# Shaping a minibinder for an Rv2179c-like exoribonuclease domain

The target is a 3'-5' exoribonuclease Rv2179c-like domain-containing protein from Pseudomonadota.

Target sequence: MNDNLQPARPTMVDVMIDTETLGTTPGSAILSIGAVMFGPSGLGETFYAPVLLSSCIDVGLVIDPGTVSWWIKQSEEARTAAFRADAAPLRVVLQKFAYWFEMQGAKKPWCHGATFDVPLLDAAYRACRIAQPWEFWNVRDTRTLYDLAGLQVDRSAGTHHNALDDAIAQAKTAAQALRALTREEVCA

Starting binder sequence: SEEEEAEAQADPDVTDREAVAGYVARLLDRGRVTPEELEVYQAAIDWLMASSAARADPGNRRLQRRVRELERELAALIAEYRERRRRQ

All structures and binding effects described here come from computation, not from measurement.

## The faces of helices 2 and 3

The first candidate mutates the binder's glycine 22 and alanine 25 to tyrosine, and computed binding goes down. Both sit on helix 2, where Gly22 grazes the target's Ile57 and Ala25 nestles against its Leu53 and Ser54. Aromatic rings probably need more room than this close approach allows, though the variant has no reliable docked structure to confirm it.

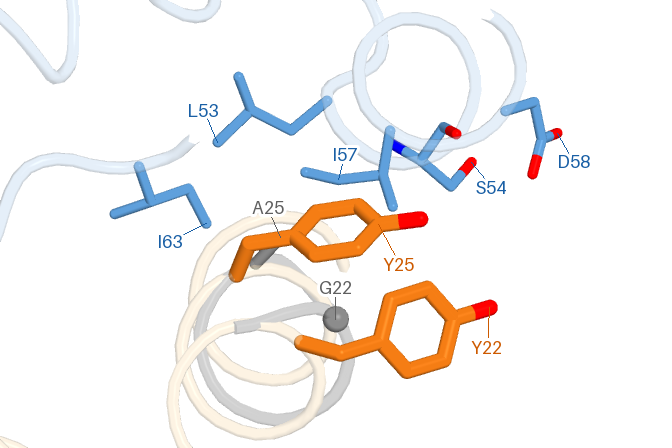
Glycine 22 and alanine 25 to tyrosine near the target's Leu53, Ser54 and Ile57, with old side chains in gray, new ones in orange and target residues in blue. Each close-up shows one of several predicted models, with close polar atoms joined by dashes; a bond that most other predictions lack is treated as absent in the text.

Back on the starting design, valine 24 to isoleucine with isoleucine 45 to tyrosine gives lower predicted affinity. Val24, on helix 2, only brushes the target's Val68, while Ile45, on helix 3, rests against Val68 and Ser69. Both mutations add bulk near the same target helix, so crowding is plausible, but the new contacts are uncertain.

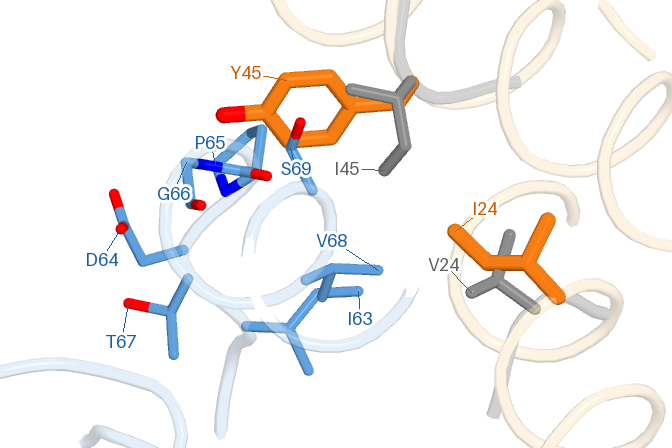
Valine 24 to isoleucine and isoleucine 45 to tyrosine, overlaid on the earlier design's pose near the target's Ile63, Val68 and Ser69.

With alanine 25 to serine and aspartate 29 to arginine, computed binding goes down. The binder's Asp29 lies against the target's Leu52 and Leu53, hydrogen bonding to Ser54 and to the backbone of Leu53 and Ser54. A short carboxylate suits the exposed backbone NH groups at the start of a helix, and arginine's side chain cannot accept such bonds. Serine also adds polarity beside the target's Leu53. Either change could be why this variant finds no clear placement.

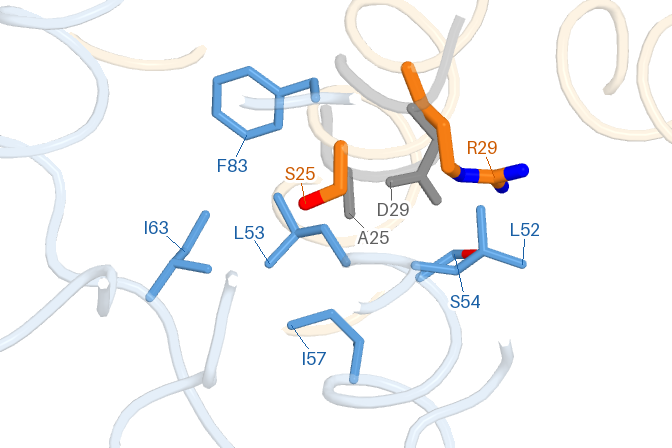
Alanine 25 to serine and aspartate 29 to arginine, placed on the earlier pose beside the target's Leu52, Leu53 and Ser54.

Next comes alanine 25 to tyrosine with isoleucine 45 to valine, and predicted affinity is far lower. Valine trims the side chain that meets the target's Val68 and Ser69, while tyrosine again replaces the methyl group facing its Leu53 and Ser54. No dependable complex emerges. Tyr25 is the natural suspect after appearing in two losses, although neither tests it alone.

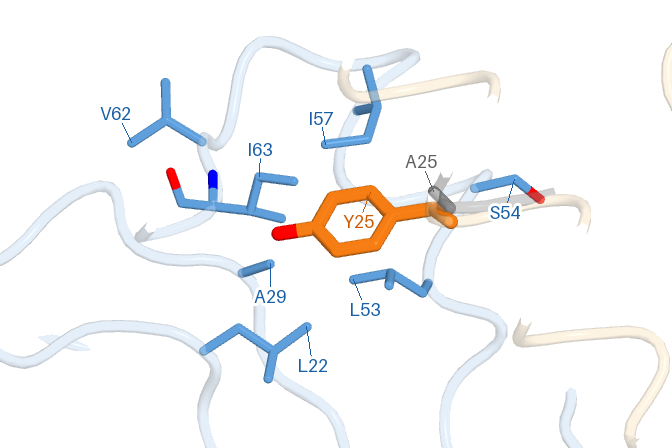
Alanine 25 to tyrosine, superimposed on the earlier pose among the target's Leu53, Ser54, Ile57 and Ile63.

## Asp29, the connecting loop and Tyr41

Computed binding goes down when glycine 31 to glutamate is paired with tyrosine 41 to phenylalanine. Gly31, in the loop between helices 2 and 3, hydrogen bonds through its backbone to the target's Thr80, and Tyr41, on helix 3, leans on the target's Ile72. The variant's contacts are unresolved. Glycine may permit a turn that glutamate resists, or the lost tyrosine hydroxyl may matter.

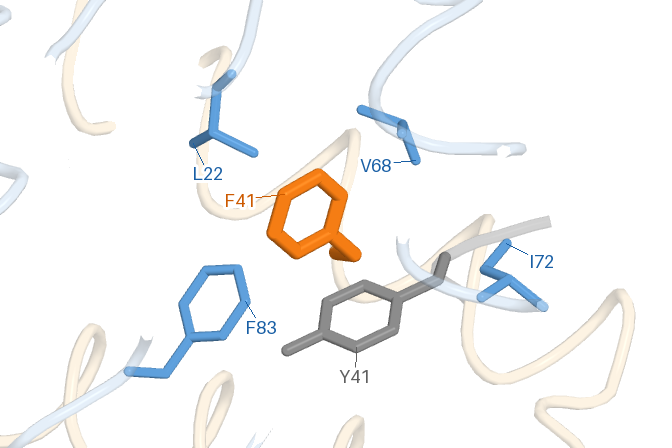
Tyrosine 41 to phenylalanine, with the target's Val68, Ile72 and Phe83.

Alanine 6 to leucine plus aspartate 29 to arginine leaves predicted affinity lower. Ala6 is on helix 1 and has no lasting contact with the target. That points toward the loss of Asp29's hydrogen bonds to the target's Leu53 and Ser54, although the complex is too uncertain to inspect.

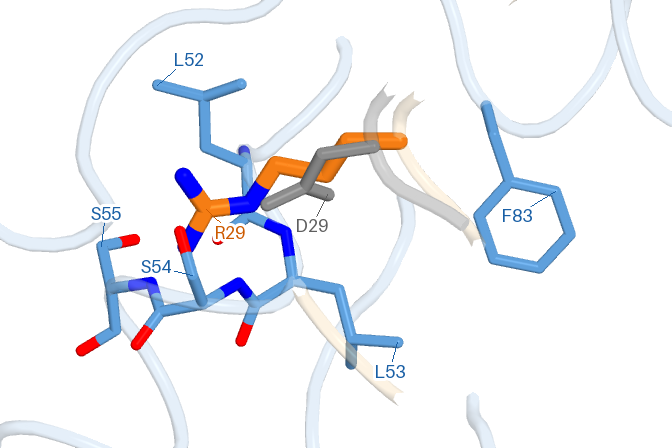
Aspartate 29 to arginine, set onto the earlier pose near the target's Leu52, Leu53, Ser54 and Phe83.

For aspartate 29 to tryptophan with isoleucine 45 to leucine, computed binding goes down sharply. Tryptophan puts a large ring system where a small acid meets the target's Leu53 and Ser54, and leucine reshapes the side chain facing its Val68 and Ser69. The binder finds no convincing position, which suggests that extra hydrophobic surface is a poor substitute for well-placed hydrogen bonds.

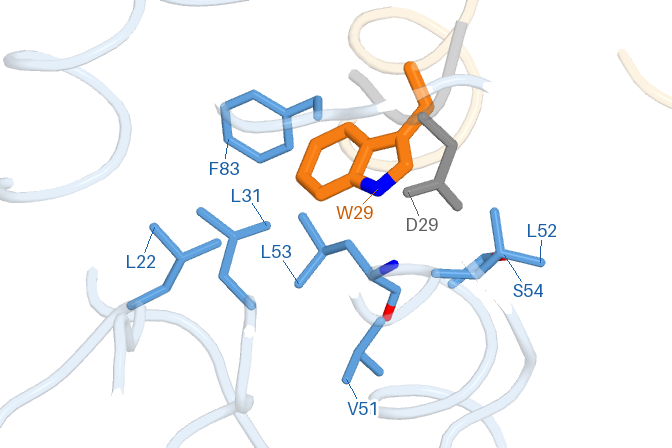
Aspartate 29 to tryptophan, overlaid on the earlier pose with the target's Leu52, Leu53, Ser54 and Phe83.

Two loop mutations, glycine 31 to leucine and valine 33 to glutamate, give lower predicted affinity. In the starting design, Gly31 bonds to the target's Thr80 and Val33 sits against its Arg79. Glutamate could in principle pair with that arginine, but no trustworthy structure shows it doing so. As before, replacing glycine may strain the loop.

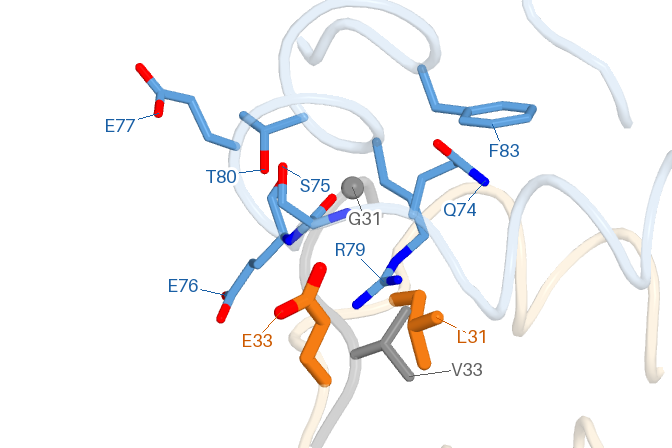
Glycine 31 to leucine and valine 33 to glutamate, placed on the earlier pose near the target's Glu76, Arg79 and Thr80.

The next candidate combines glutamate 4 to aspartate with tyrosine 41 to arginine. Computed binding goes down. Glu4, on helix 1, makes no persistent target contact, so position 41 is the likelier cause. The new arrangement is unclear, but a charged side chain seems a poor partner for the target's hydrophobic Ile72.

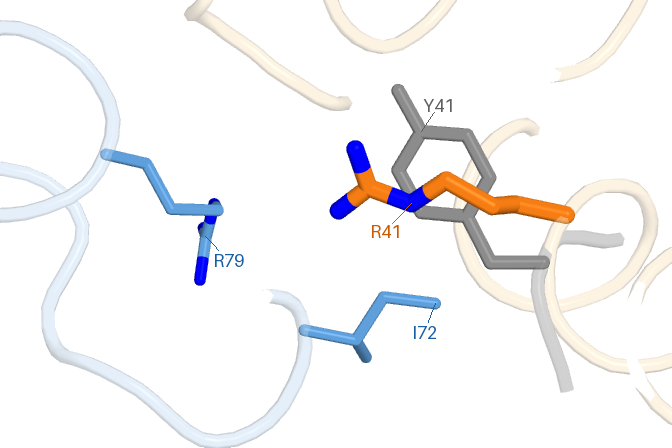
Tyrosine 41 to arginine, with the target's Ile72 and Arg79.

Predicted affinity is lower for aspartate 29 to arginine with arginine 32 to glutamate. The swap preserves the binder's net charge but removes the carboxylate that holds the target's Leu53 and Ser54. It also puts an acid where the loop's Arg32 skims the target's Glu76, which may cause repulsion. No well-defined complex is predicted.

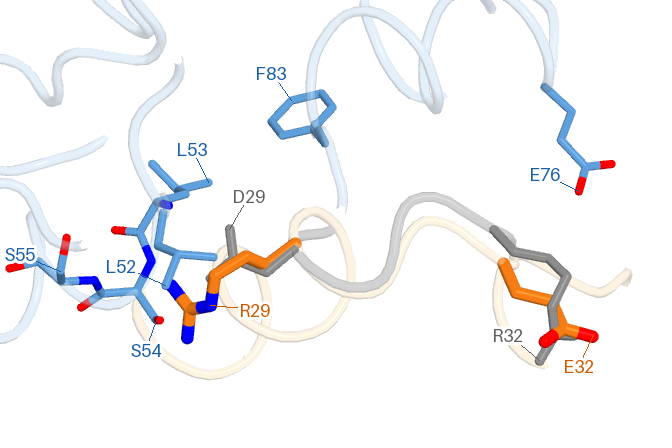
Aspartate 29 to arginine and arginine 32 to glutamate, superimposed on the earlier pose with the target's Leu53, Ser54 and Glu76.

When aspartate 29 to methionine accompanies glutamine 42 to phenylalanine, computed binding goes down. Gln42, on helix 3, has no stable target contact in the starting design, and the variant cannot be placed reliably. Methionine might suit the target's Leu52 and Leu53, but it cannot reproduce aspartate's hydrogen bonding, a shortcoming it shares with arginine and tryptophan.

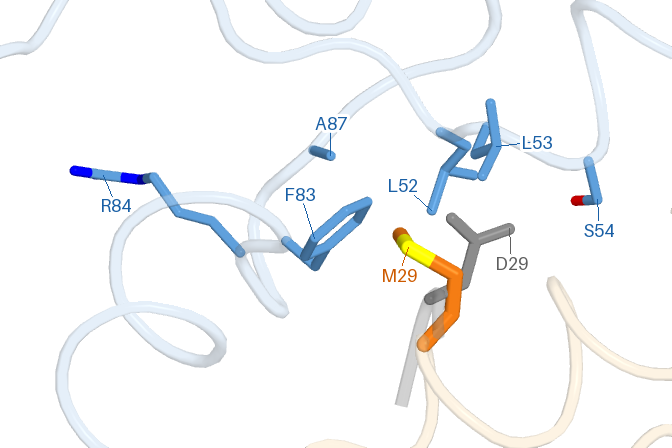
Aspartate 29 to methionine, set onto the earlier pose beside the target's Leu52, Leu53 and Ser54.

## Along the target from Pro65 to Arg79

Valine 33 to arginine with leucine 38 to phenylalanine gives lower predicted affinity, so the starting sequence remains the best design so far. Val33 normally touches the target's Arg79, and Leu38, on helix 3, meets its Ile72. With the new contacts unknown, repulsion between arginines and an ill-fitting ring are both possible explanations.

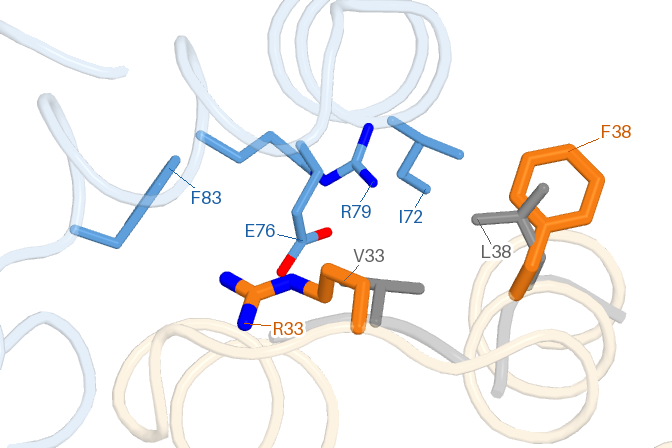
Valine 33 to arginine and leucine 38 to phenylalanine, with the target's Ile72, Glu76 and Arg79.

With valine 33 to leucine and isoleucine 45 to alanine, computed binding goes up sharply. Leu33 gives up valine's contact with the target's Arg79 and just reaches its Glu76. Ala45 only skims the target's Val68, Ser69 and Ile72, where isoleucine pressed on the first two.

The new packing appears elsewhere on helix 3. The binder's Tyr41 now lies against the target's Val68 and hydrogen bonds to its backbone, and the binder's Gln42 meets the target's Ile72 as Leu38 loses that contact. A smaller residue at 45 may let the helix settle more comfortably, though Leu33's share cannot be separated out. Both mutations carry forward into the best design so far.

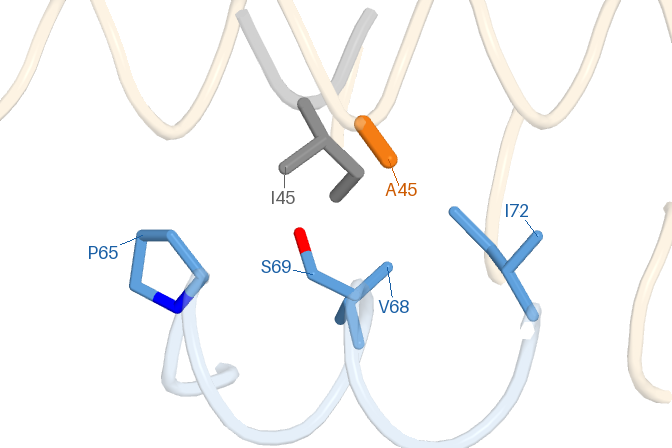
Isoleucine 45 to alanine, with the target's Pro65, Val68, Ser69 and Ile72.

On that background, the binder takes tyrosine 41 to isoleucine and arginine 68 to glutamate, and predicted affinity is far higher. Ile41 keeps the contact with the target's Ile72 but drops tyrosine's packing and hydrogen bond at Val68. Meanwhile, the binder's Leu38 comes to rest on the target's Ile72 and Arg79, and its Gln42 gains a hydrogen bond to the target's Ser69.

A compact hydrophobic side chain at 41 may help its neighbours fit, in a way the larger phenylalanine and arginine would not. Binder position 68, on helix 4, has no sustained target contact before or after, although its charge reversal could act indirectly. This candidate becomes the best design so far.

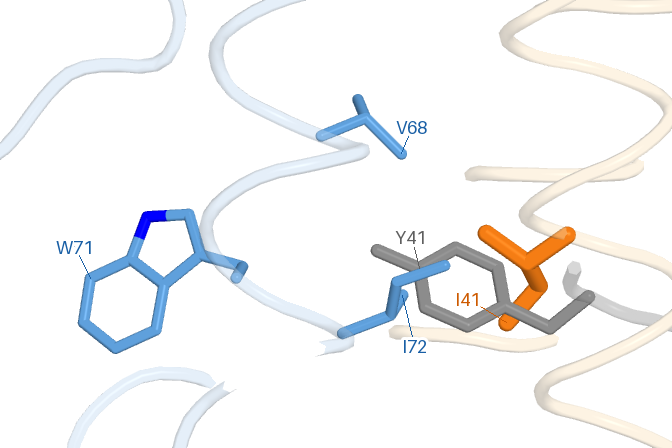
Tyrosine 41 to isoleucine, with the target's Val68, Trp71 and Ile72.

Adding leucine 28 to alanine and methionine 49 to phenylalanine sends computed binding down steeply. Leu28, on helix 2, sits against the target's Leu53 and Phe83, and Met49, on helix 3, covers its Pro65. Alanine probably leaves a hydrophobic gap, while a rigid ring may fit the proline less well than flexible methionine. The variant has no credible bound structure to distinguish these effects, and neither mutation is kept.

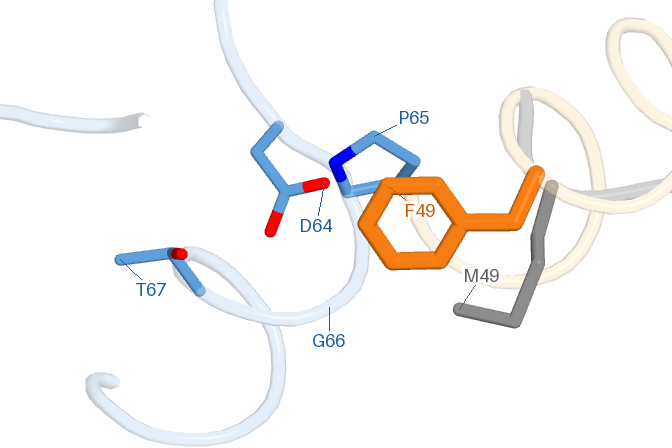
Methionine 49 to phenylalanine, overlaid on the earlier pose near the target's Asp64, Pro65 and Gly66.

## The interface as a whole

The best design overall carries valine 33 to leucine, tyrosine 41 to isoleucine, isoleucine 45 to alanine and arginine 68 to glutamate. Its predicted affinity is far higher than the starting design's, and its interface is modelled with confidence.

Final binder sequence: SEEEEAEAQADPDVTDREAVAGYVARLLDRGRLTPEELEVIQAAADWLMASSAARADPGNRRLQRRVEELERELAALIAEYRERRRRQ

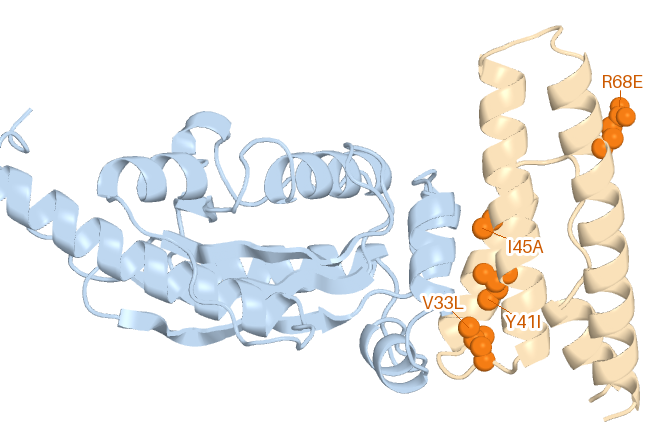
The whole final complex, with the target in pale blue, the binder in pale orange and side chains that differ from the start as orange spheres.

On helix 2, the predictions favor an aspartate at 29 to hydrogen bond with the target's Leu53 and Ser54, a small alanine at 25 against the same residues, and a leucine at 28 spanning the target's Leu53 and Phe83. The binder's Ala21 and Val24 extend this nonpolar face to the target's Ile63. In the loop, the favored design keeps Gly31 and Arg32, the latter forming a salt bridge with the target's Glu76.

On helix 3, the predictions favor mostly aliphatic side chains. Leu38 and Ile41 gather around the target's Ile72, while a small Ala45 joins Leu48 and Met49 on its Pro65. Gln42 adds a polar link to the target's Ser69.

Because mutations come in pairs, the warnings about single positions are inferences. The predictions argue against replacing the binder's Asp29 or Gly31, shrinking Leu28, putting a positive charge at 41, or fitting aromatic rings at 25, 45 or 49.